The target, a DUF1876 domain-containing protein from Streptomycetaceae: MTSPTIPAPLQAKRWSLTIDLFEEGDDTRAHAVLETAERTLEGNGSSHRNPHDLAIADIGDEYAAGRALIELGRQLLRAGMVDAAAEEDGRFG

The starting binder, an antibody Fv: VH: QVQLVQSGAEVKKPGSSVKVSCKASGGTFSDYVIHWVRQAPGQGLEWIGRINPFLGTINYNQKFKGRATITADKSTSTAYMELSSLRSEDTAVYYCARKSRPSSEGFDYWGQGTLVTVSS VL: QIQLTQSPSSLSASVGDRVTITCSASSSVLQLYWYQQKPGKAPKAWIYYASNLASGVPSRFSGSGSGTDYTLTISSLQPEDFATYYCQQGYKFPWTFGGGTKVEIK

Structure prediction before any mutation:
């Protein structure tokens, strides 16, 4: 007589990302914040609308937000590398 | 203009609780992450925790292990910090401070501070 | 928990002196801030992301550093600069402050 195998529970984590956009004249600024259980990381981006180009405010938003997200991604990768280095150091204690 | 106004000073006995309020005015309350920081007389600054009213997330310093409770009421734009099982070493000025989501400057606005004195 | 160690804990200096204070983190941080506090008052945001001056901070202040080692420098100390300065990391919970550096008139 054999007992059925119970499958392992699904492991999931949830992170929250918020992006705020601000226009002041021809400038758009974006501020992205990633919240995890362990930390917060921030990324900032901006764009400037040239008066002689197309004056479409939504294009400024995408460029600023895109730059903020790229910066945030770099910070996230750096946080991963810092954590890995600290873990290696602690293993020999 | 942004203002953080805290409740008045309190004198408490050991083992009791205190609840400090922090009313925000100016701007949108959910745009601010409200932090609580304390400073014992003649000592440095100590982070207690924070609440993000927009996301509804809360983080605590483990040092306060279930003694601190941080809440917010969006309808009154007020954050609260309750500290239970008070000890004499909890005597401090308690600050609320805001970290604006659109600002990178750290804690850009601070309340006036609330002195909590714990004595037998 | 990331500990921040400030050095020195206090110093005495004359108006016009160059002053440097340090903040050493127990592990690397990405978001390091400095605050100025005068007696009886709440702290004020002073330097953010290690090297950027907060609004209204005089240009004689500067910040530098990355990883675990950070400095705040006052190029020519003025009477209004006598205060306690705190570093703070906003990178990993719990957020932590350094023990402070009190700058006094000699």
């Amino acid at each position: 007589m054999t007992s059925p195998t119970i499958p392992a529970p699904l492991q999931a984590k949830r992170w929250s990302l918020t992006i705020d956009l601000f226009e002041e004249g021809d400038d758009t600024r974006a501020h992205a914040v990633l919240e995890t259980a362990e930390r917060t990381l921030e990324g900032n981006g901006s764009s400037h609308r040239n008066p002689h180009d197309l004056a479409i405010a939504d294009i400024g938003d995408e460029y600023a937000a895109g730059r903020a997200l790229i910066e945030l991604g770099r910070q996230l990768l750096r946080a991963g590398m810092v954590d890995a280095a600290a873990e290696e150091d602690g293993r020999f204690g | 203009q942004v203002q953080l106004v805290q409740s008045g000073a309190e004198v408490k006995k050991p083992g009791s609780s205190v609840k400090v309020s922090c009313k925000a005015s100016g701007g949108t309350f959910s745009d601010y992450v409200i932090h609580w920081v304390r400073q014992a007389p003649g000592q440095g600054l100590e982070w207690i925790g924070r609440i993000n009213p927009f996301l509804g997330t809360i983080n605590y310093n483990q040092k306060f292990k279930g003694r601190a409770t941080i809440t917010a009421d969006k309808s009154t734009s007020t954050a609260y910090m309750e500290l239970s099982s008070l000890r004499s070493e909890d005597t401090a000025v308690y600050y609320c401070a805001r970290k604006s989501r659109p600002s990178s400057e750290g804690f850009d606005y601070w309340g006036q501070g609330t002195l909590v004195t714990v004595s037998s | 928990q990331i500990q921040l160690t400030q050095s020195p804990s206090s110093l005495s200096a004359s108006v016009g002196d160059r002053v440097t204070i340090t903040c050493s983190a127990s592990s690397s941080v990405l978001q390091l801030y400095w605050y100025q506090q005068k007696p009886g008052k709440a702290p004020k945001a002073w330097i953010y992301y290690a090297s950027n001056l907060a609004s209204g901070v005089p240009s004689r202040f500067s910040g530098s550093g990355s990883g675990t080692d950070y400095t705040l420098t006052i190029s020519s100390l003025q009477p209004e600069d006598f205060a306690t300065y705190y570093c703070q990391q906003g990178y990993k919970f719990p957020w932590t402050f350094g023990g402070g550096t009190k700058v006094e008139i000699k």

The site spanned the target's strands, a loop at A37 and E38, and a helix carrying A79 and V82. The heavy chain met three acidic strand residues, D20, E35 and E42, with positive side chains. The light chain lay along target E38 to L41 and reached across to the helix.

Every structure and outcome here was predicted, and none was measured. Numbering runs sequentially along each chain, without an antibody numbering scheme.

## Light-chain Y91F

With light-chain Y91F, predicted affinity increased over the starting design. This CDR-L3 tyrosine had packed against target R39, L41 and A79 and hydrogen-bonded to R39 and the T40 backbone. Phenylalanine lay against R39, A79 and V82, with a backbone hydrogen bond to R39, while light-chain F93 and W95 lost their packing against target T40.

Removing the hydroxyl probably let the ring settle against the nonpolar patch on the helix. This variant became the current lead.

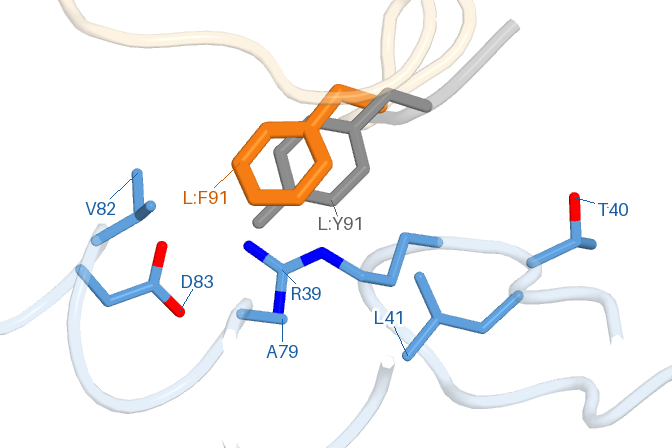
Light-chain Y91F near target R39, A79 and V82, with the old side chain in gray, the new one in orange and target residues in blue. Each close-up shows one of several predicted models, with close polar atoms joined by dashes; the description keeps to bonds found in a majority of the models.

## Light-chain Q31E

The way I see it, light-chain Q31E was a large loss for predicted binding. In the current lead, this CDR-L1 glutamine rested against target L41. With glutamate, the antibody could not be placed reliably. The new charge may have been repelled by nearby target E42, though there were no dependable contacts to confirm it.

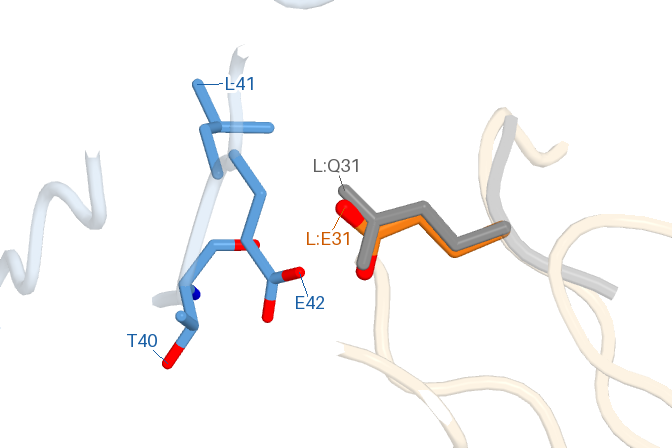
Light-chain Q31E beside target T40, L41 and E42.

## Light-chain Q31N

Light-chain Q31N behaved as a weaker binder than the current lead in the prediction. Asparagine keeps the neutral amide but is one carbon shorter. Where glutamine had reached target L41, it made no lasting contact, which suggests that length mattered here.

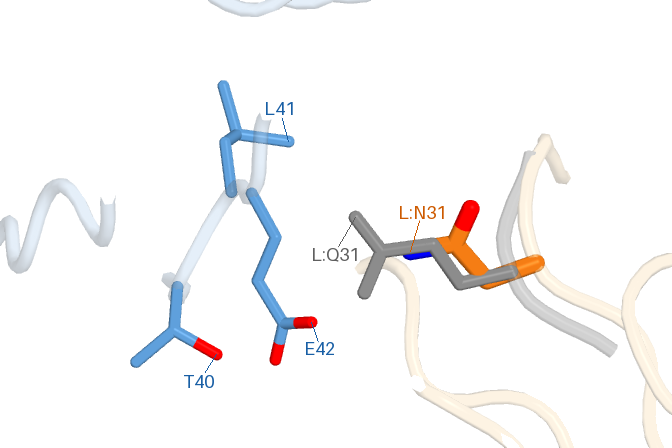
Light-chain Q31N with target T40, L41 and E42.

## Heavy-chain N59F

With heavy-chain N59F, predicted affinity fell far below the current lead's. The CDR-H2 asparagine had only grazed target A37, yet phenylalanine left the complex without a trustworthy arrangement. A bulky ring may not have fitted beside the target's loop: a light contact need not mean spare room.

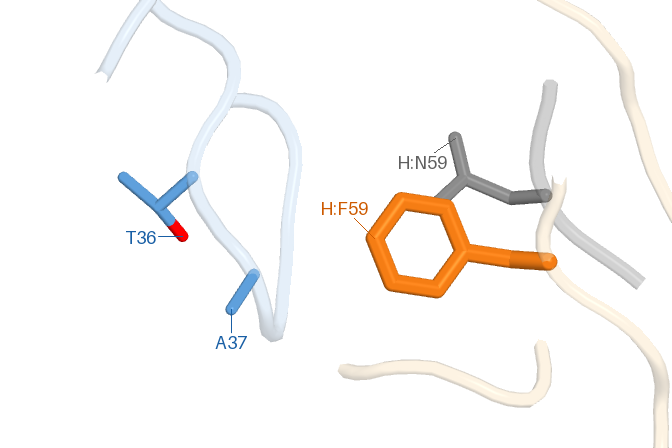
Heavy-chain N59F next to target T36 and A37.

## Heavy-chain R50E

I read heavy-chain R50E as a major loss for modelled binding. The CDR-H2 arginine had formed a salt bridge with target E35, and no convincing binding mode emerged with glutamate. Reversing the charge presumably turned an attraction into a repulsion.

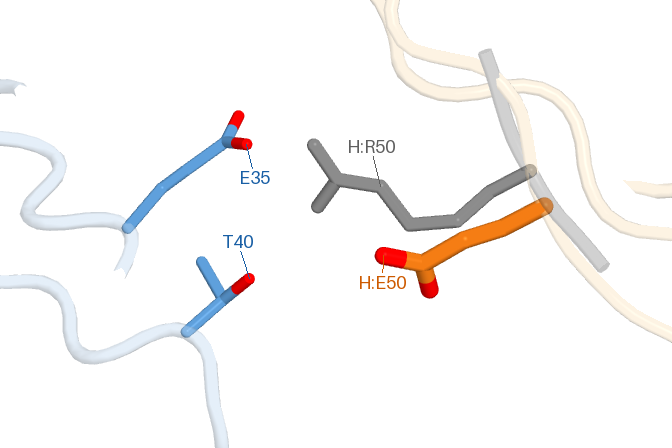
Heavy-chain R50E with target E35 and T40.

## Heavy-chain R50Y

Heavy-chain R50Y was predicted to be a poorer binder than the current lead. Tyrosine packed against target E35 but could not replace the salt bridge. Heavy-chain L55 also lost contact with E35, and light-chain Y49 lost its hydrogen bond to target E42, although heavy-chain P102 gained packing against target R29.

A neutral residue cost less than an acidic one, as expected if this position depended on positive charge.

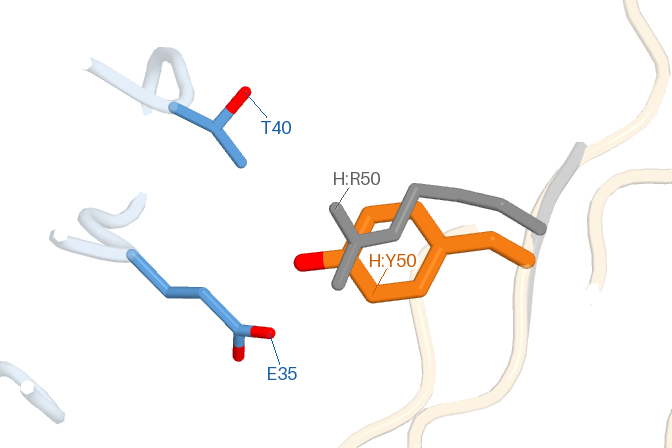
Heavy-chain R50Y near target E35 and T40.

## Heavy-chain N52P

Computed affinity dropped sharply with heavy-chain N52P. The asparagine had hydrogen-bonded to target E35, and the proline variant had no dependable placement on the target. Proline cannot donate that bond, and its constrained backbone may also have distorted CDR-H2.

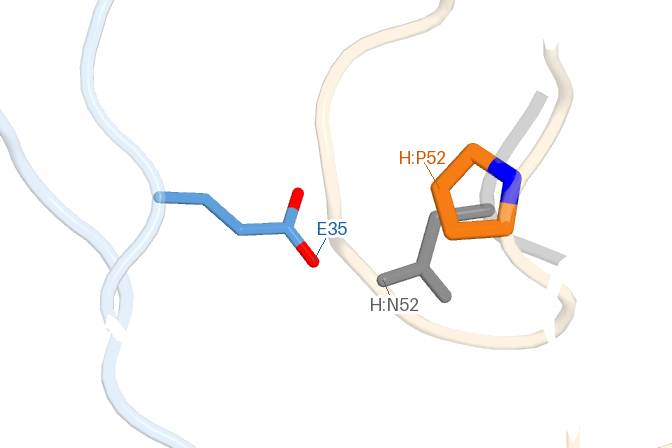
Heavy-chain N52P beside target E35.

## Light-chain S28I

To my eye, light-chain S28I was a non-event for predicted binding. Both serine and isoleucine touched target V82 from CDR-L1. Elsewhere, light-chain L30 lost contact with V82, and heavy-chain S104 lost its hydrogen bonds to target E42 and N44. The extra nonpolar surface brought no evident net benefit, so the current lead kept serine.

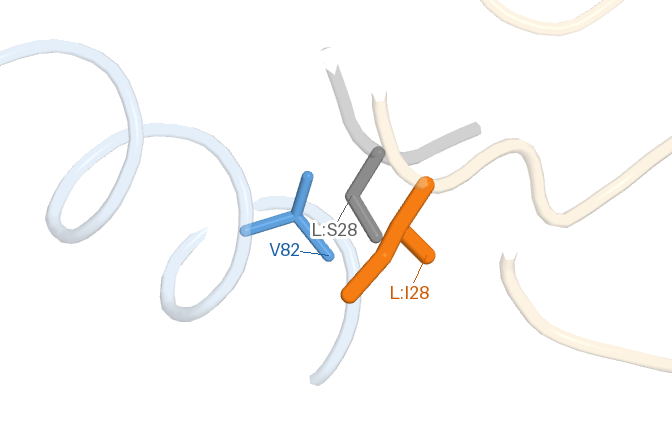
Light-chain S28I next to target V82.

## Heavy-chain F107L

Heavy-chain F107L behaved as an improved binder in the prediction. Neither residue made sustained contact with the target from this CDR-H3 position, so the contacts do not explain the gain. A smaller side chain might have changed how the loop was supported. The edit joined light-chain Y91F in the current lead.

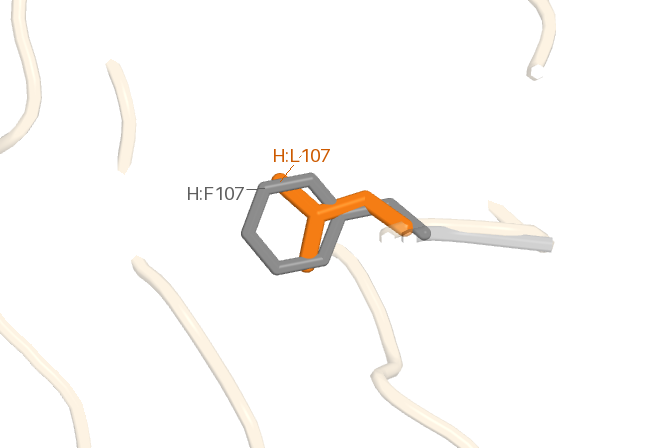
Heavy-chain F107L, with no target residue near enough to be drawn.

## Light-chain Q31E on a new background

Predicted affinity again fell steeply with light-chain Q31E, now made in the presence of heavy-chain L107. In this lead, the glutamine hydrogen-bonded to the backbone of target T40, while the glutamate variant gave no reliable complex. Charged glutamate lacks the amide's hydrogen-bond donor, and large losses on both backgrounds suggest that an acid suited this spot poorly.

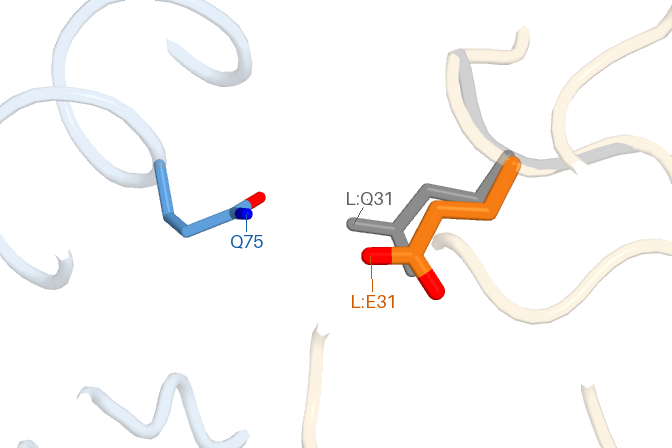
Light-chain Q31E with target Q75, the old binder overlaid on the new pose.

## Heavy-chain L55Y

As I see it, heavy-chain L55Y was a loss for predicted binding. Tyrosine kept the CDR-H2 leucine's packing against target S16 and E35 and added hydrogen bonds to T18 and the L17 backbone. Meanwhile, heavy-chain R101 lost its backbone hydrogen bond to target H31, and heavy-chain P102 gained packing there.

New hydrogen bonds must repay the cost of taking polar groups out of water, and these perhaps did not.

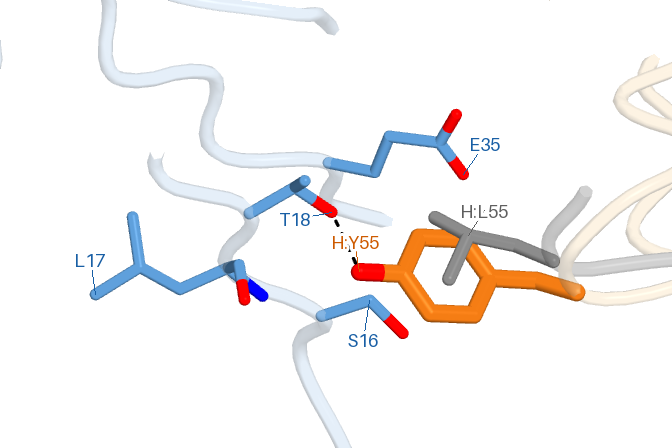
Heavy-chain L55Y among target S16, L17, T18 and E35.

## Light-chain F91Y

Light-chain F91Y, which restored the starting residue, was modelled as a weaker binder than the current lead. Tyrosine retained packing against target R39, A79 and V82, added L41, and hydrogen-bonded to R39, D83 and the A79 backbone. Light-chain K92 also gained a salt bridge with target D83.

Those contacts alone do not explain the loss, but both directions of this swap favored phenylalanine. Burying the hydroxyl may have cost more than its bonds returned.

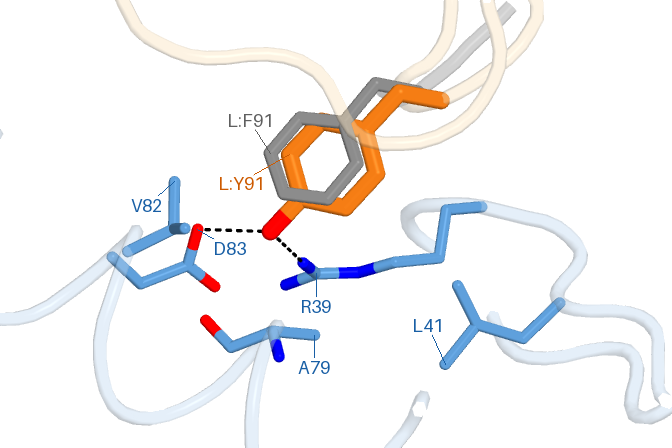
Light-chain F91Y with target R39, L41, A79, V82 and D83.

## Heavy-chain N59D

With heavy-chain N59D, computed affinity decreased relative to the current lead. Asparagine had brushed target T36 and A37, whereas aspartate brushed only A37. The two are nearly identical in shape, so the likelier cause was a negative charge approaching a stretch that includes target E35 and E38.

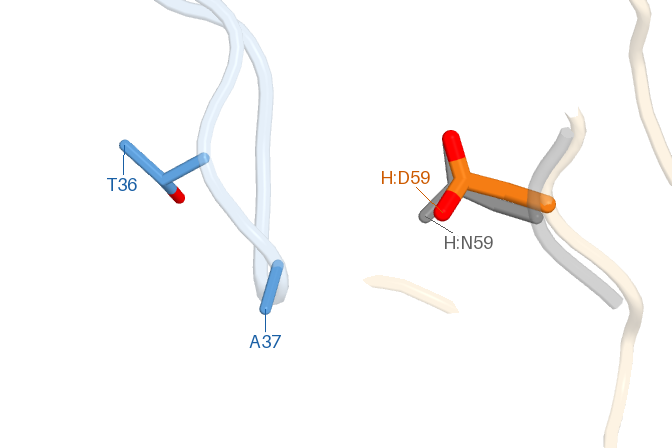
Heavy-chain N59D beside target T36 and A37.

## Heavy-chain P102F

I count heavy-chain P102F as a gain for predicted binding. Like the CDR-H3 proline, phenylalanine packed against target F22 and made a backbone hydrogen bond to R29, but it also reached D20. The larger ring plausibly covered more of the strand surface beside an aromatic partner.

The gain came even though heavy-chain S104 lost its bond to target E42 and light-chain L30 lost contact with target V82. The edit was carried into the current lead.

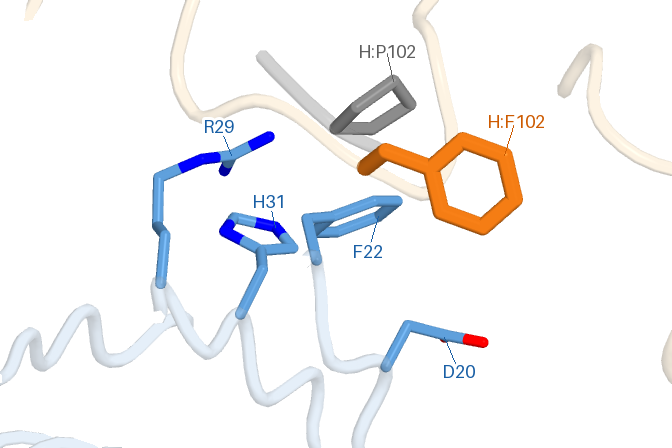
Heavy-chain P102F with target D20, F22, R29 and H31.

## Light-chain F91V

Light-chain F91V behaved as a badly compromised binder in the prediction. Phenylalanine had spanned target R39, A79 and V82, whereas valine only skimmed R39, T40 and L41. New contacts elsewhere, including a salt bridge from light-chain K92 to target D83, did not compensate. Being nonpolar was apparently not enough without the size to pack against the helix.

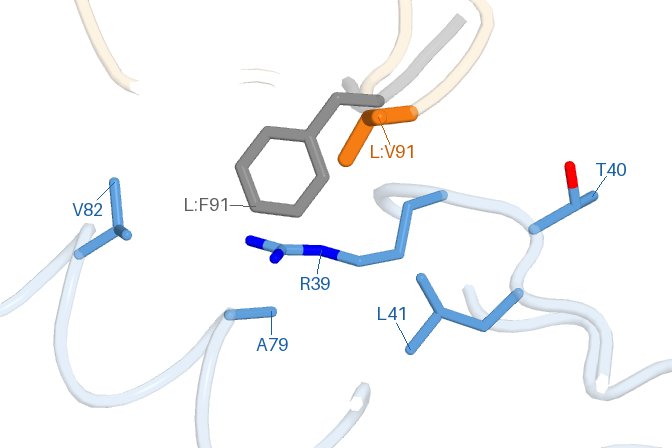
Light-chain F91V near target R39, T40, L41, A79 and V82.

## Heavy-chain N52D

Predicted affinity declined with heavy-chain N52D. Asparagine's hydrogen bond to target E35 gave way to two negative charges close together, the likely source of the loss. Heavy-chain N59 also lost a hydrogen bond to the target A37 backbone, and heavy-chain R101 lost its salt bridge with target D20.

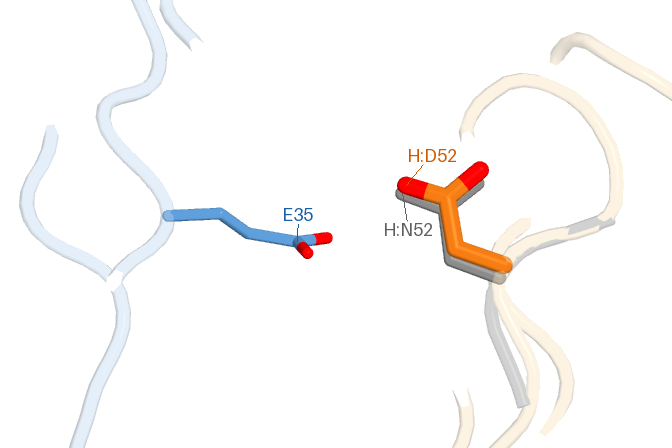
Heavy-chain N52D next to target E35.

## Light-chain S28I on a new background

In my reading, light-chain S28I again made no real difference to predicted binding. Isoleucine rested against target V82 just as serine had, and no other contacts changed. The position seemed to tolerate either residue, and serine stayed.

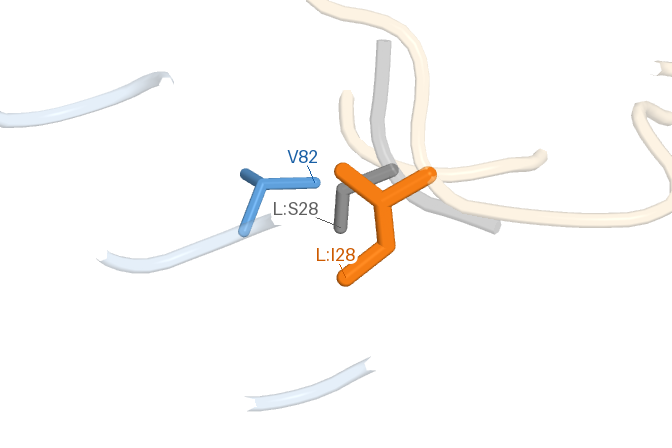
Light-chain S28I beside target V82.

## What this target wants from a binder

The best design combined light-chain Y91F with heavy-chain F107L and P102F. It was predicted to bind far better than the start, with a confidently modelled interface.

Its sequence: VH: QVQLVQSGAEVKKPGSSVKVSCKASGGTFSDYVIHWVRQAPGQGLEWIGRINPFLGTINYNQKFKGRATITADKSTSTAYMELSSLRSEDTAVYYCARKSRFSSEGLDYWGQGTLVTVSS VL: QIQLTQSPSSLSASVGDRVTITCSASSSVLQLYWYQQKPGKAPKAWIYYASNLASGVPSRFSGSGSGTDYTLTISSLQPEDFATYYCQQGFKFPWTFGGGTKVEIK

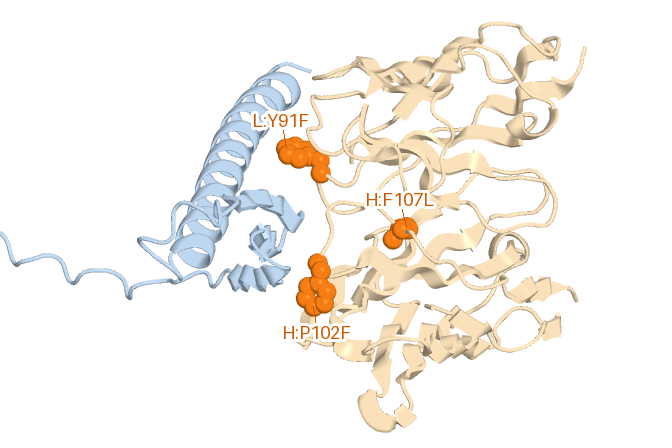
The final complex, with the target in pale blue, the binder in pale orange and the side chains changed from the start as orange spheres.

The predictions favored positive charge and hydrogen-bond donors around target E35, specifically arginine at heavy-chain 50 and asparagine at heavy-chain 52. Heavy-chain K99 and R101 paired with target E42 and D20, though neither was varied. Neutral amides did best near the target backbone, with glutamine at light-chain 31 and asparagine at heavy-chain 59.

Phenylalanine was preferred at two packing sites: light-chain 91, against target R39, A79 and V82, and heavy-chain 102, against target D20 and F22. Leucine outperformed the aromatic alternative at heavy-chain 55 and 107, the latter without steady target contact.

The predictions argued against acids at light-chain 31 and heavy-chain 50, 52 and 59. They also disfavored proline at heavy-chain 52, aromatic rings at heavy-chain 50 and 59, a shorter amide at light-chain 31, and either a hydroxyl or a small side chain at light-chain 91.